The target is a bacterial response regulatory domain-containing protein.

Target sequence: MKKKIMIVEDAALNQELLIQLLEEDYDLITAEDGAQCLDLAARERPDLILLDLSLPVVDGWEAAQRLKANADLRRIPIIALTAHAMLGDEDKARASGCDDYLSKPIRKARLLERLQHFLGSAS

Starting nanobody, numbered sequentially along its chain: QLQLVETGGGLVKPGGSLRLSCVVSGFTDGYYWDAWVRQAPGKELEWVSDINGHNGRTYYADSVKGRFTISTDNAKNTLYLQMSSLKPEDTAVYYCARGVGGSGGEYQYWGQGTQVTVSS

The two are predicted to dock like this:
Amino acid sequence: MKKKIMIVEDAALNQELLIQLLEEDYDLITAEDGAQCLDLAARERPDLILLDLSLPVVDGWEAAQRLKANADLRRIPIIALTAHAMLGDEDKARASGCDDYLSKPIRKARLLERLQHFLGSAS
Amino acid sequence: QLQLVETGGGLVKPGGSLRLSCVVSGFTDGYYWDAWVRQAPGKELEWVSDINGHNGRTYYADSVKGRFTISTDNAKNTLYLQMSSLKPEDTAVYYCARGVGGSGGEYQYWGQGTQVTVSS
């Protein structure tokens, strides 16, 4: 079975790009805000979460903190997606408990490398 | 095959200390979490502590915070639980567990458990 990745991104272009990069290799779940992220994480138990830190309803910092405060969900790796020019986003992602981060624009090779690290090598 | 074996359990007086060890044999590359989970007589499983193998972050149940310390020795492939200020309510079978990447956050590999008894 393919590993399941949740993409938490409200910008349609960014979400579409991630889907195109990943859909052949992974089963994808999408959420447009942190509230959907928390609900779907509990119900679907994805293998990894790609989380945009600047979500409009429940910001990414809060979503990450709440996931990591939940003893059943915090073990799901979270890769934070950060805006290129924002200072302190890496430090904030680490403080919220995120396991890694990627700066936008997302580079395919780097994304796949980090996914392999967190989801394990192919059999 | 990944295998986990706990040792170090025993009988200890209240206020005492004990160190549990969990030797992990087999290979895990990449992302994993190691945990201690306990089951007291007549109770359900209770998560005690875990450690993120990727970044070393540790988490503790409120009931053990400040008294127990989880750690690893990667050279020996060993997970530890240092228990101090032990109380009778800490009496339980203690299991170590590992969850690997792609498990939805679940622990997939479990040891057989080691008994800890805290009694006068």
């Amino acid at each position: 079975m393919k590993k399941k990745i949740m993409i938490v991104e409200d910008a349609a272009l960014n979400q579409e790009l991630l889907i195109q990069l990943l859909e052949e290799d992974y089963d994808l779940i999408t959420a447009e805000d942190g509230a959907q992220c928390l609900d779907l994480a509990a119900r679907e138990r994805p293998d990894l979460i790609l989380l945009d830190l600047s979500l409009p309803v429940v910001d990414g910092w809060e979503a990450a903190q709440r996931l990591k405060a939940n003893a059943d969900l915090r073990r799901i790796p979270i890769i934070a997606l950060t805006a290129h020019a924002m200072l302190g986003d890496e430090d904030k992602a680490r403080a919220s408990g995120c396991d890694d981060y990627l700066s936008k624009p997302i580079r395919k090779a780097r994304l796949l490398e980090r996914l392999q690290h967190f989801l394990g090598s192919a059999s | 095959q990944l295998q986990l074996v706990e040792t170090g359990g025993g009988l200890v007086k209240p206020g005492g200390s004990l160190r549990l060890s969990c030797v992990v044999s087999g290979f895990t590359d990449g992302y994993y979490w190691d945990a201690w989970v306990r089951q007291a007589p007549g109770k359900e499983l209770e998560w005690v502590s875990d450690i993120n193998g990727h970044n070393g972050r540790t988490y503790y149940a409120d009931s053990v915070k400040g008294r127990f310390t989880i750690s690893t020795d990667n050279a020996k492939n060993t997970l530890y639980l240092q228990m101090s200020s032990l109380k009778p309510e800490d009496t339980a079978v203690y299991y170590c567990a590992r969850g690997v990447g792609g498990s939805g956050g679940e622990y997939q590999y479990w040891g057989q458990g080691t008994q800890v008894t805290v009694s006068s």

All structures and binding effects described here are predicted by computation, not measured in a laboratory.

## Step 1: Gly105 and Gln108

In the binder's CDR3, the edits are Gly105 to Asp and Gln108 to Asp. The glycine backbone hydrogen-bonds to target Arg75, while Gln108 has no lasting contact.

The pair ranks higher and becomes the current lead. Neither aspartate engages the target steadily, but binder Ser103 replaces Gly104 in bonding to target Asp47, so the benefit may be indirect.

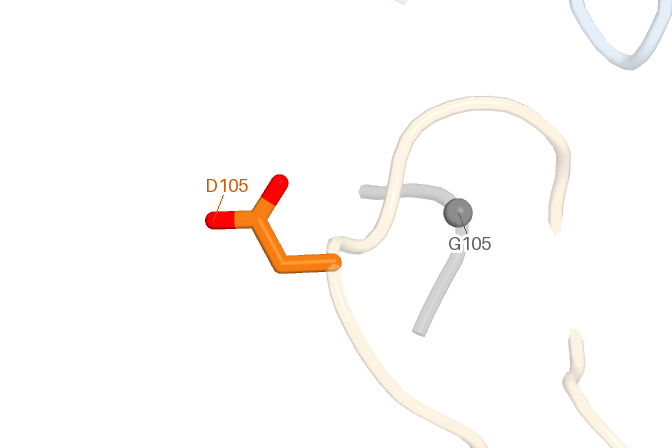
Gly105 to Asp, old binder overlaid on the new pose, with old in gray, new in orange and no target residue (blue elsewhere) near enough to draw. In every panel, a dashed line is a polar contact in that particular model; a bond that most other predictions lack is treated as absent in the text.

## Step 2: Asn52, Asp105 and Asp108

Asn52 to Ala trims a CDR2 residue that grazes target Asp99, while Asp105 to Gly and Asp108 to Gln undo the previous step.

Predicted affinity is lower. Gly105 regains its bond to target Arg75, but the binder shifts, and its His54 loses contacts with target Phe118 and the Asp99 backbone.

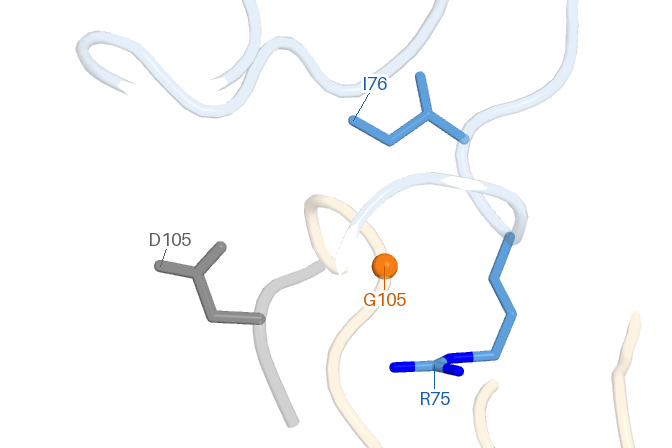
Asp105 to Gly near target Arg75 and Ile76, old binder overlaid on the new pose.

## Step 3: Gly99

Gly99 to Leu adds a side chain at a CDR3 position with no regular target partner.

The modelled interface improves greatly, and the edit is kept. Leu99 only brushes target Arg75, whose backbone gains a hydrogen bond from binder Trp33 as binder Tyr107 loosens its hold. Nonpolar bulk here may help arrange the surrounding loops.

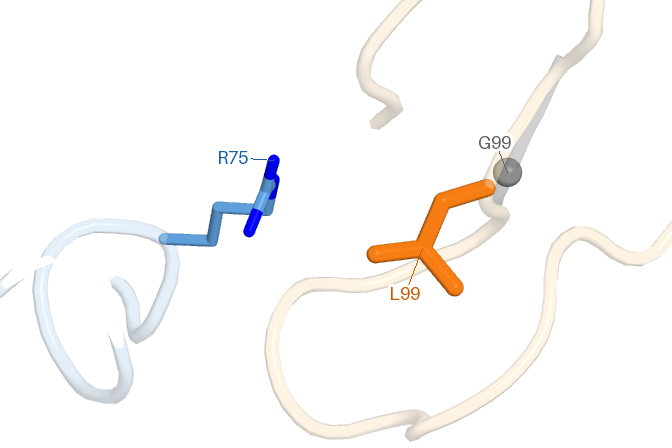
Gly99 to Leu beside target Arg75.

## Step 4: Tyr31, Leu99 and Gly102

The edits are Tyr31 to Trp, Leu99 to His and Gly102 to Pro. In CDR1, Tyr31 hydrogen-bonds to the target's Arg75 backbone and rests against Pro77 and Phe118. Leu99 and Gly102 skim target Arg75, the glycine also reaching Ile76 and Pro77.

The variant ranks far lower, with no reliable pose. Tryptophan may fit poorly or proline may distort CDR3, but their effects cannot be separated.

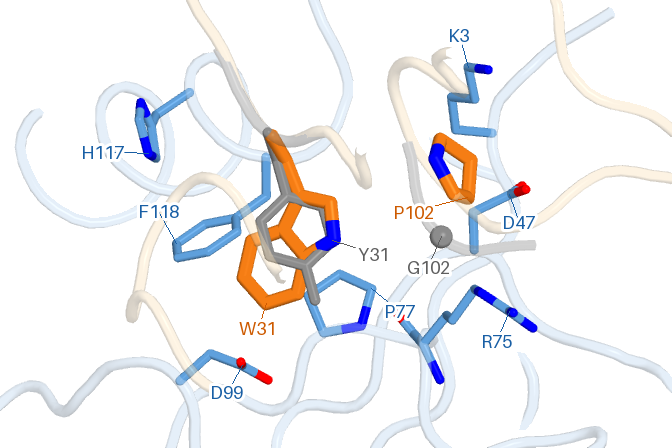
Tyr31 to Trp and Gly102 to Pro, overlaid on the earlier pose near target Arg75, Pro77 and Phe118.

## Step 5: Tyr31, Gly102 and Tyr107

Tyr31 to Asp, Gly102 to Tyr and Tyr107 to Asp all alter neighbours of target Arg75, which Tyr107 now touches only lightly.

Together they are expected to hurt badly, and the binder cannot be placed with confidence. Losing the Tyr31 ring and crowding position 102 are both plausible causes.

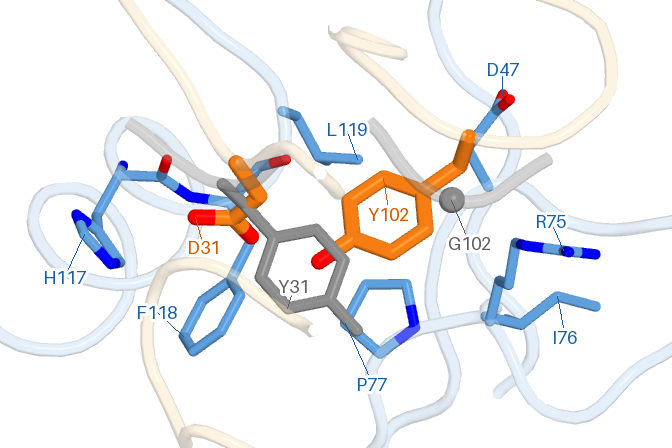
Tyr31 to Asp and Gly102 to Tyr, overlaid on the earlier pose near target Arg75, Pro77 and Phe118.

## Step 6: His54, Leu99 and Asp105

This step combines His54 to Tyr, Leu99 to Lys and Asp105 to Gly. In CDR2, His54 hydrogen-bonds to target His117 and the Asp99 backbone and lies against Phe118. Leu99 borders target Arg75, and in the current lead Asp105 forms a salt bridge with target Arg45.

Predicted affinity is much lower, and no dependable pose emerges. Possibly a more positive CDR3 suits this arginine-rich surface poorly.

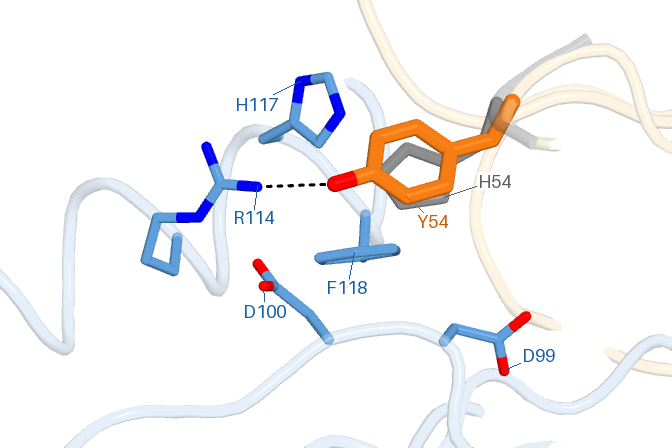
His54 to Tyr near target Asp99, His117 and Phe118.

## Step 7: Gly53, Val100 and Gly104

Gly53 to Ser in CDR2 joins Val100 to Glu and Gly104 to Arg in CDR3. None of the old residues contacts the target consistently.

The trio is predicted to stabilize the complex and is carried forward. The new residues make no lasting contacts either, so the interface offers no explanation.

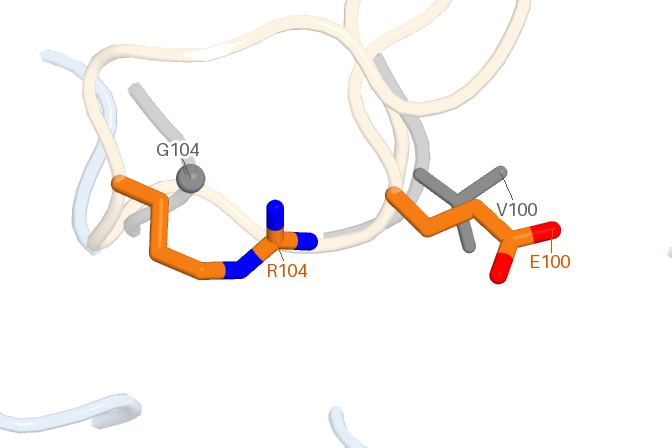
Gly104 to Arg and Val100 to Glu, with no target residue near enough to draw.

## Step 8: His54

His54 to Leu replaces the ring that links target Asp99 and His117.

The modelled interface deteriorates. Leucine sits against target His117 and Phe118 but makes neither hydrogen bond, suggesting that nonpolar contact alone is insufficient here.

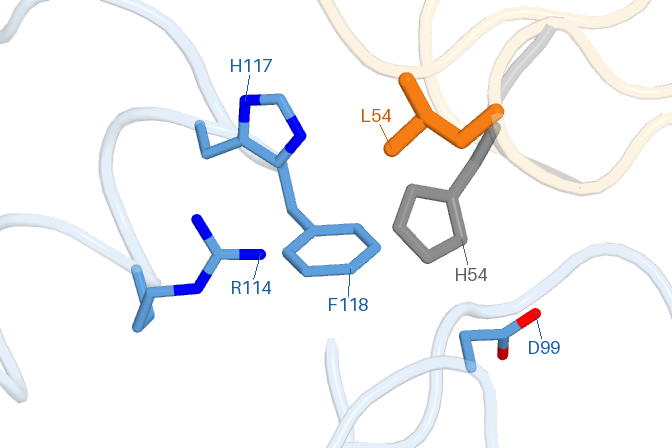
His54 to Leu among target Asp99, His117 and Phe118.

## Step 9: Asn55 and Ser103

Asn55 to His accompanies Ser103 to Lys. Asn55, in CDR2, hydrogen-bonds to target Asp99, while Ser103 bonds to target Asp47 and, through its backbone, Arg45.

The pair ranks far lower. Yet His55 keeps the bond to Asp99, and Lys103 forms a salt bridge with Asp47. These contacts do not account for the drop.

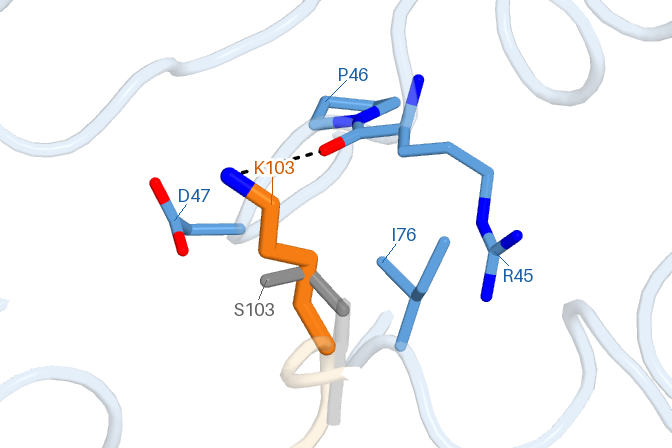
Ser103 to Lys beside target Arg45, Pro46 and Asp47.

## Step 10: Trp33, Arg57 and Gly102

The edits are Trp33 to Phe, Arg57 to Thr and Gly102 to Asp, one in each CDR. Trp33 and Arg57 hydrogen-bond to the target backbone at Arg75 and Gly97 respectively, and Gly102 grazes target Arg75 and Ile76.

The set is predicted to destabilize the complex severely. Phe33 still leans on Arg75, but both backbone bonds vanish, along with the binder's Ser103 bond to Asp47 and Asp105 salt bridge. The losses probably add up.

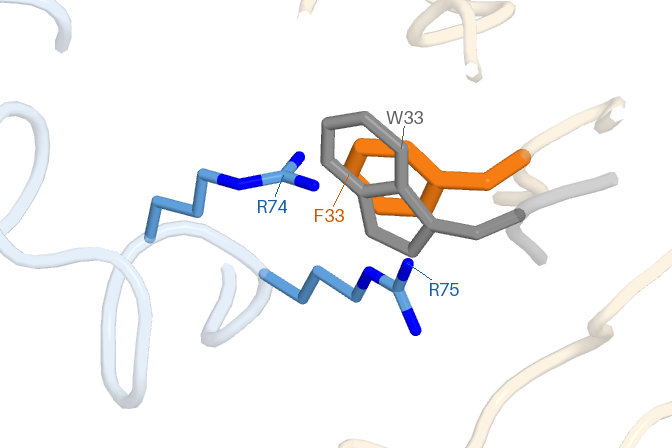
Trp33 to Phe beside target Arg74 and Arg75.

## Step 11: Tyr31, His54 and Ser103

Tyr31 to Phe, His54 to Phe and Ser103 to Pro change residues that hydrogen-bond to target Arg75, Asp99 and Asp47 respectively.

Predicted affinity falls sharply, leaving no trustworthy pose. None of the new side chains can hydrogen-bond, which may be their shared problem.

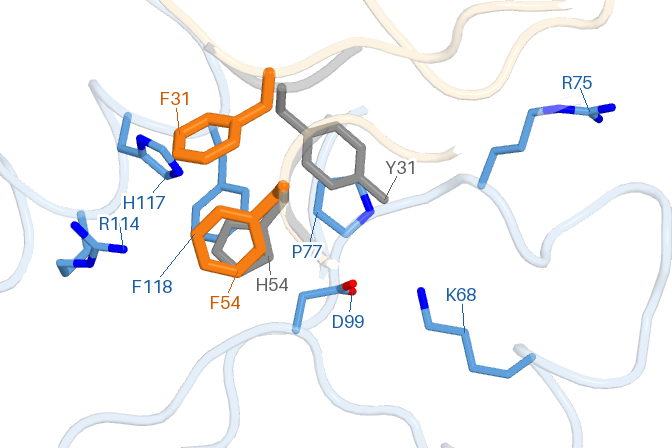
Tyr31 to Phe and His54 to Phe, overlaid on the earlier pose near target Arg75, Asp99 and Phe118.

## Step 12: Leu99

Leu99 to Arg changes only the binder residue that brushes target Arg75.

It ranks far lower, and its placement is uncertain. A charged group probably cannot fill leucine's nonpolar role, and Arg75 may also repel it.

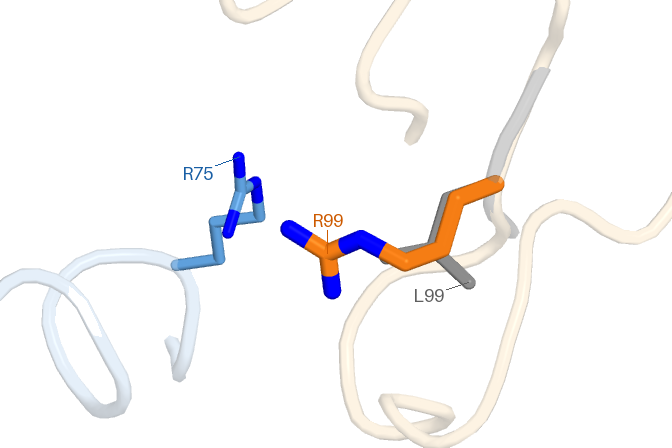
Leu99 to Arg, overlaid on the earlier pose beside target Arg75.

## Step 13: His54 again

His54 to Tyr now appears alone, replacing the partner of target Asp99, His117 and Phe118.

The edit is expected to hurt. Tyrosine retains the packing and hydrogen-bonds to target Asp100, but loses both of histidine's bonds. As with leucine, those particular bonds seem to matter.

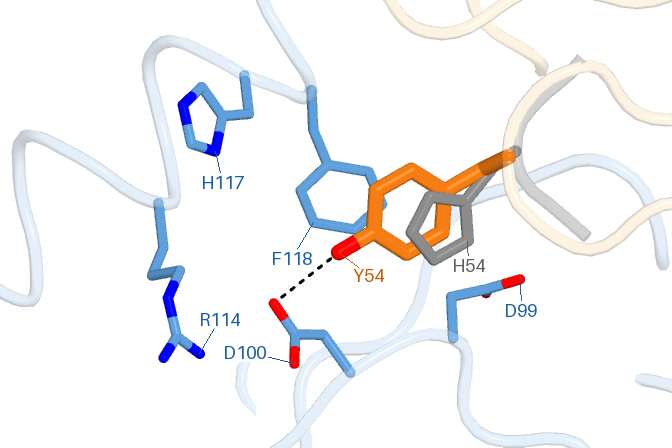
His54 to Tyr among target Asp99, Asp100, His117 and Phe118.

## Step 14: Gly102

Gly102 to Trp puts a large ring where CDR3 just meets target Arg75 and Ile76.

The modelled interface deteriorates markedly. Tryptophan contacts target Arg45, Pro46, Asp47, Arg75 and Ile76, but binder Trp33 loses its hydrogen bond and Asp105 its salt bridge. The added bulk appears to displace more useful interactions.

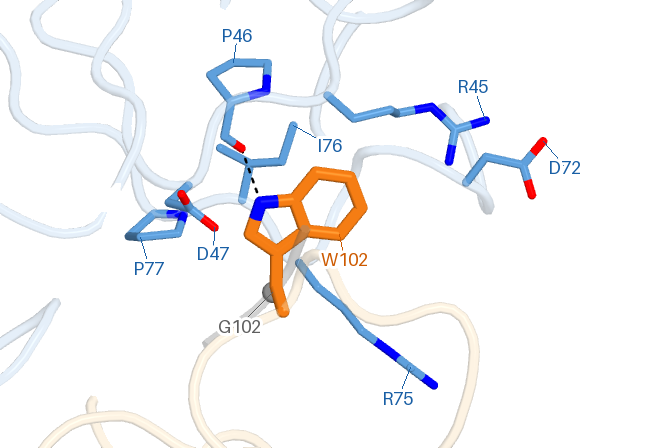
Gly102 to Trp among target Arg45, Pro46, Asp47, Arg75 and Ile76.

## Step 15: Leu99, Glu100 and Asp105

CDR3 receives Leu99 to Asp, Glu100 to Leu and Asp105 to Gly. Leu99 skims target Arg75, Glu100 has no steady partner, and Asp105 pairs with target Arg45.

Predicted affinity is far lower. The new aspartate forms a salt bridge with Arg75, and Gly105 also bonds to that arginine, but the Arg45 pairing is gone. These gains may not repay losing both that pairing and leucine.

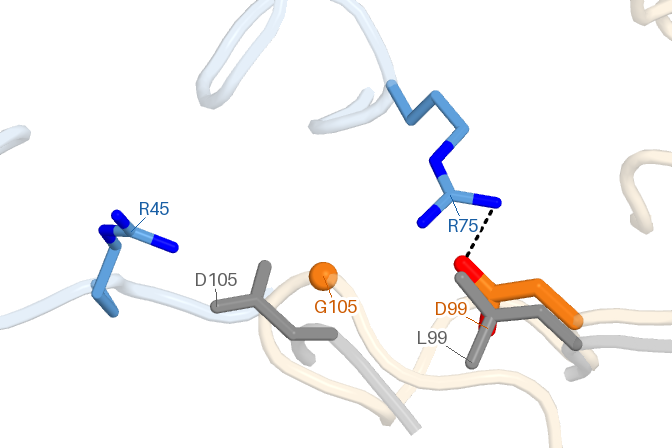
Asp105 to Gly and Leu99 to Asp near target Arg45 and Arg75.

## Step 16: Tyr59

Tyr59 to Glu replaces a CDR2 ring lying against target Arg74.

The ranking is essentially unchanged, so the current lead stays. Glutamate also rests on Arg74, without forming a salt bridge, suggesting that this contact needs no ring.

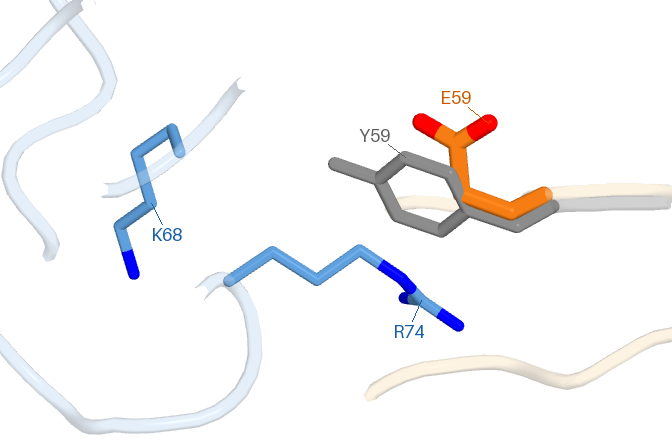
Tyr59 to Glu near target Lys68 and Arg74.

## Step 17: Tyr31, Asp50 and Asp105

The edits are Tyr31 to Val, Asp50 to Gln and Asp105 to Tyr. Tyr31 covers target Pro77 and Phe118. Asp50, in CDR2, forms salt bridges with target Arg74 and Arg75, as Asp105 does with Arg45.

The variant ranks far lower. It docks differently, with Val31 against target Leu21 and Ile106, probably because several anchors to the original site disappear together.

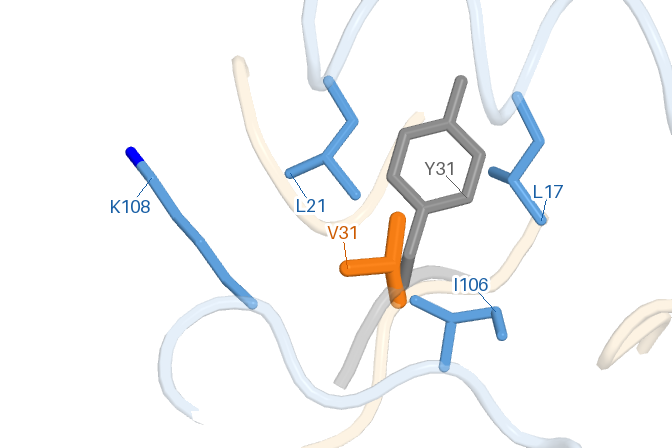
Tyr31 to Val near target Leu21 and Ile106, old binder overlaid on the new pose.

## What the predictions favor

The best design comes from step 7 and ranks far above the start. It carries Gly53 to Ser, Gly99 to Leu, Val100 to Glu, Gly104 to Arg, Gly105 to Asp and Gln108 to Asp.

Final sequence: QLQLVETGGGLVKPGGSLRLSCVVSGFTDGYYWDAWVRQAPGKELEWVSDINSHNGRTYYADSVKGRFTISTDNAKNTLYLQMSSLKPEDTAVYYCARLEGGSRDEYDYWGQGTQVTVSS

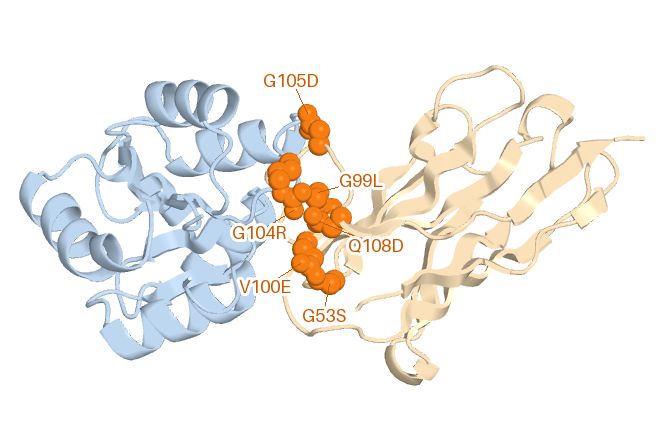
The final complex, with the target pale blue, the binder pale orange and side chains that differ from the start as orange spheres.

The predictions favor a binder built around target Arg75. Positions 31 and 33 suit aromatic residues that can hydrogen-bond to its backbone, while acidic residues at 50 and 105 pair with the target's arginines. Histidine is preferred at binder position 54, bridging target Asp99 and His117, with Asn55, Arg57 and Ser103 adding hydrogen bonds. Nonpolar leucine at binder position 99 is the only edit predicted to help on its own, and position 59 accepts either tyrosine or glutamate.

The predictions disfavor charge at binder position 99, bulk at 102 and giving up hydrogen bonds to the target backbone, even when the replacement makes new contacts.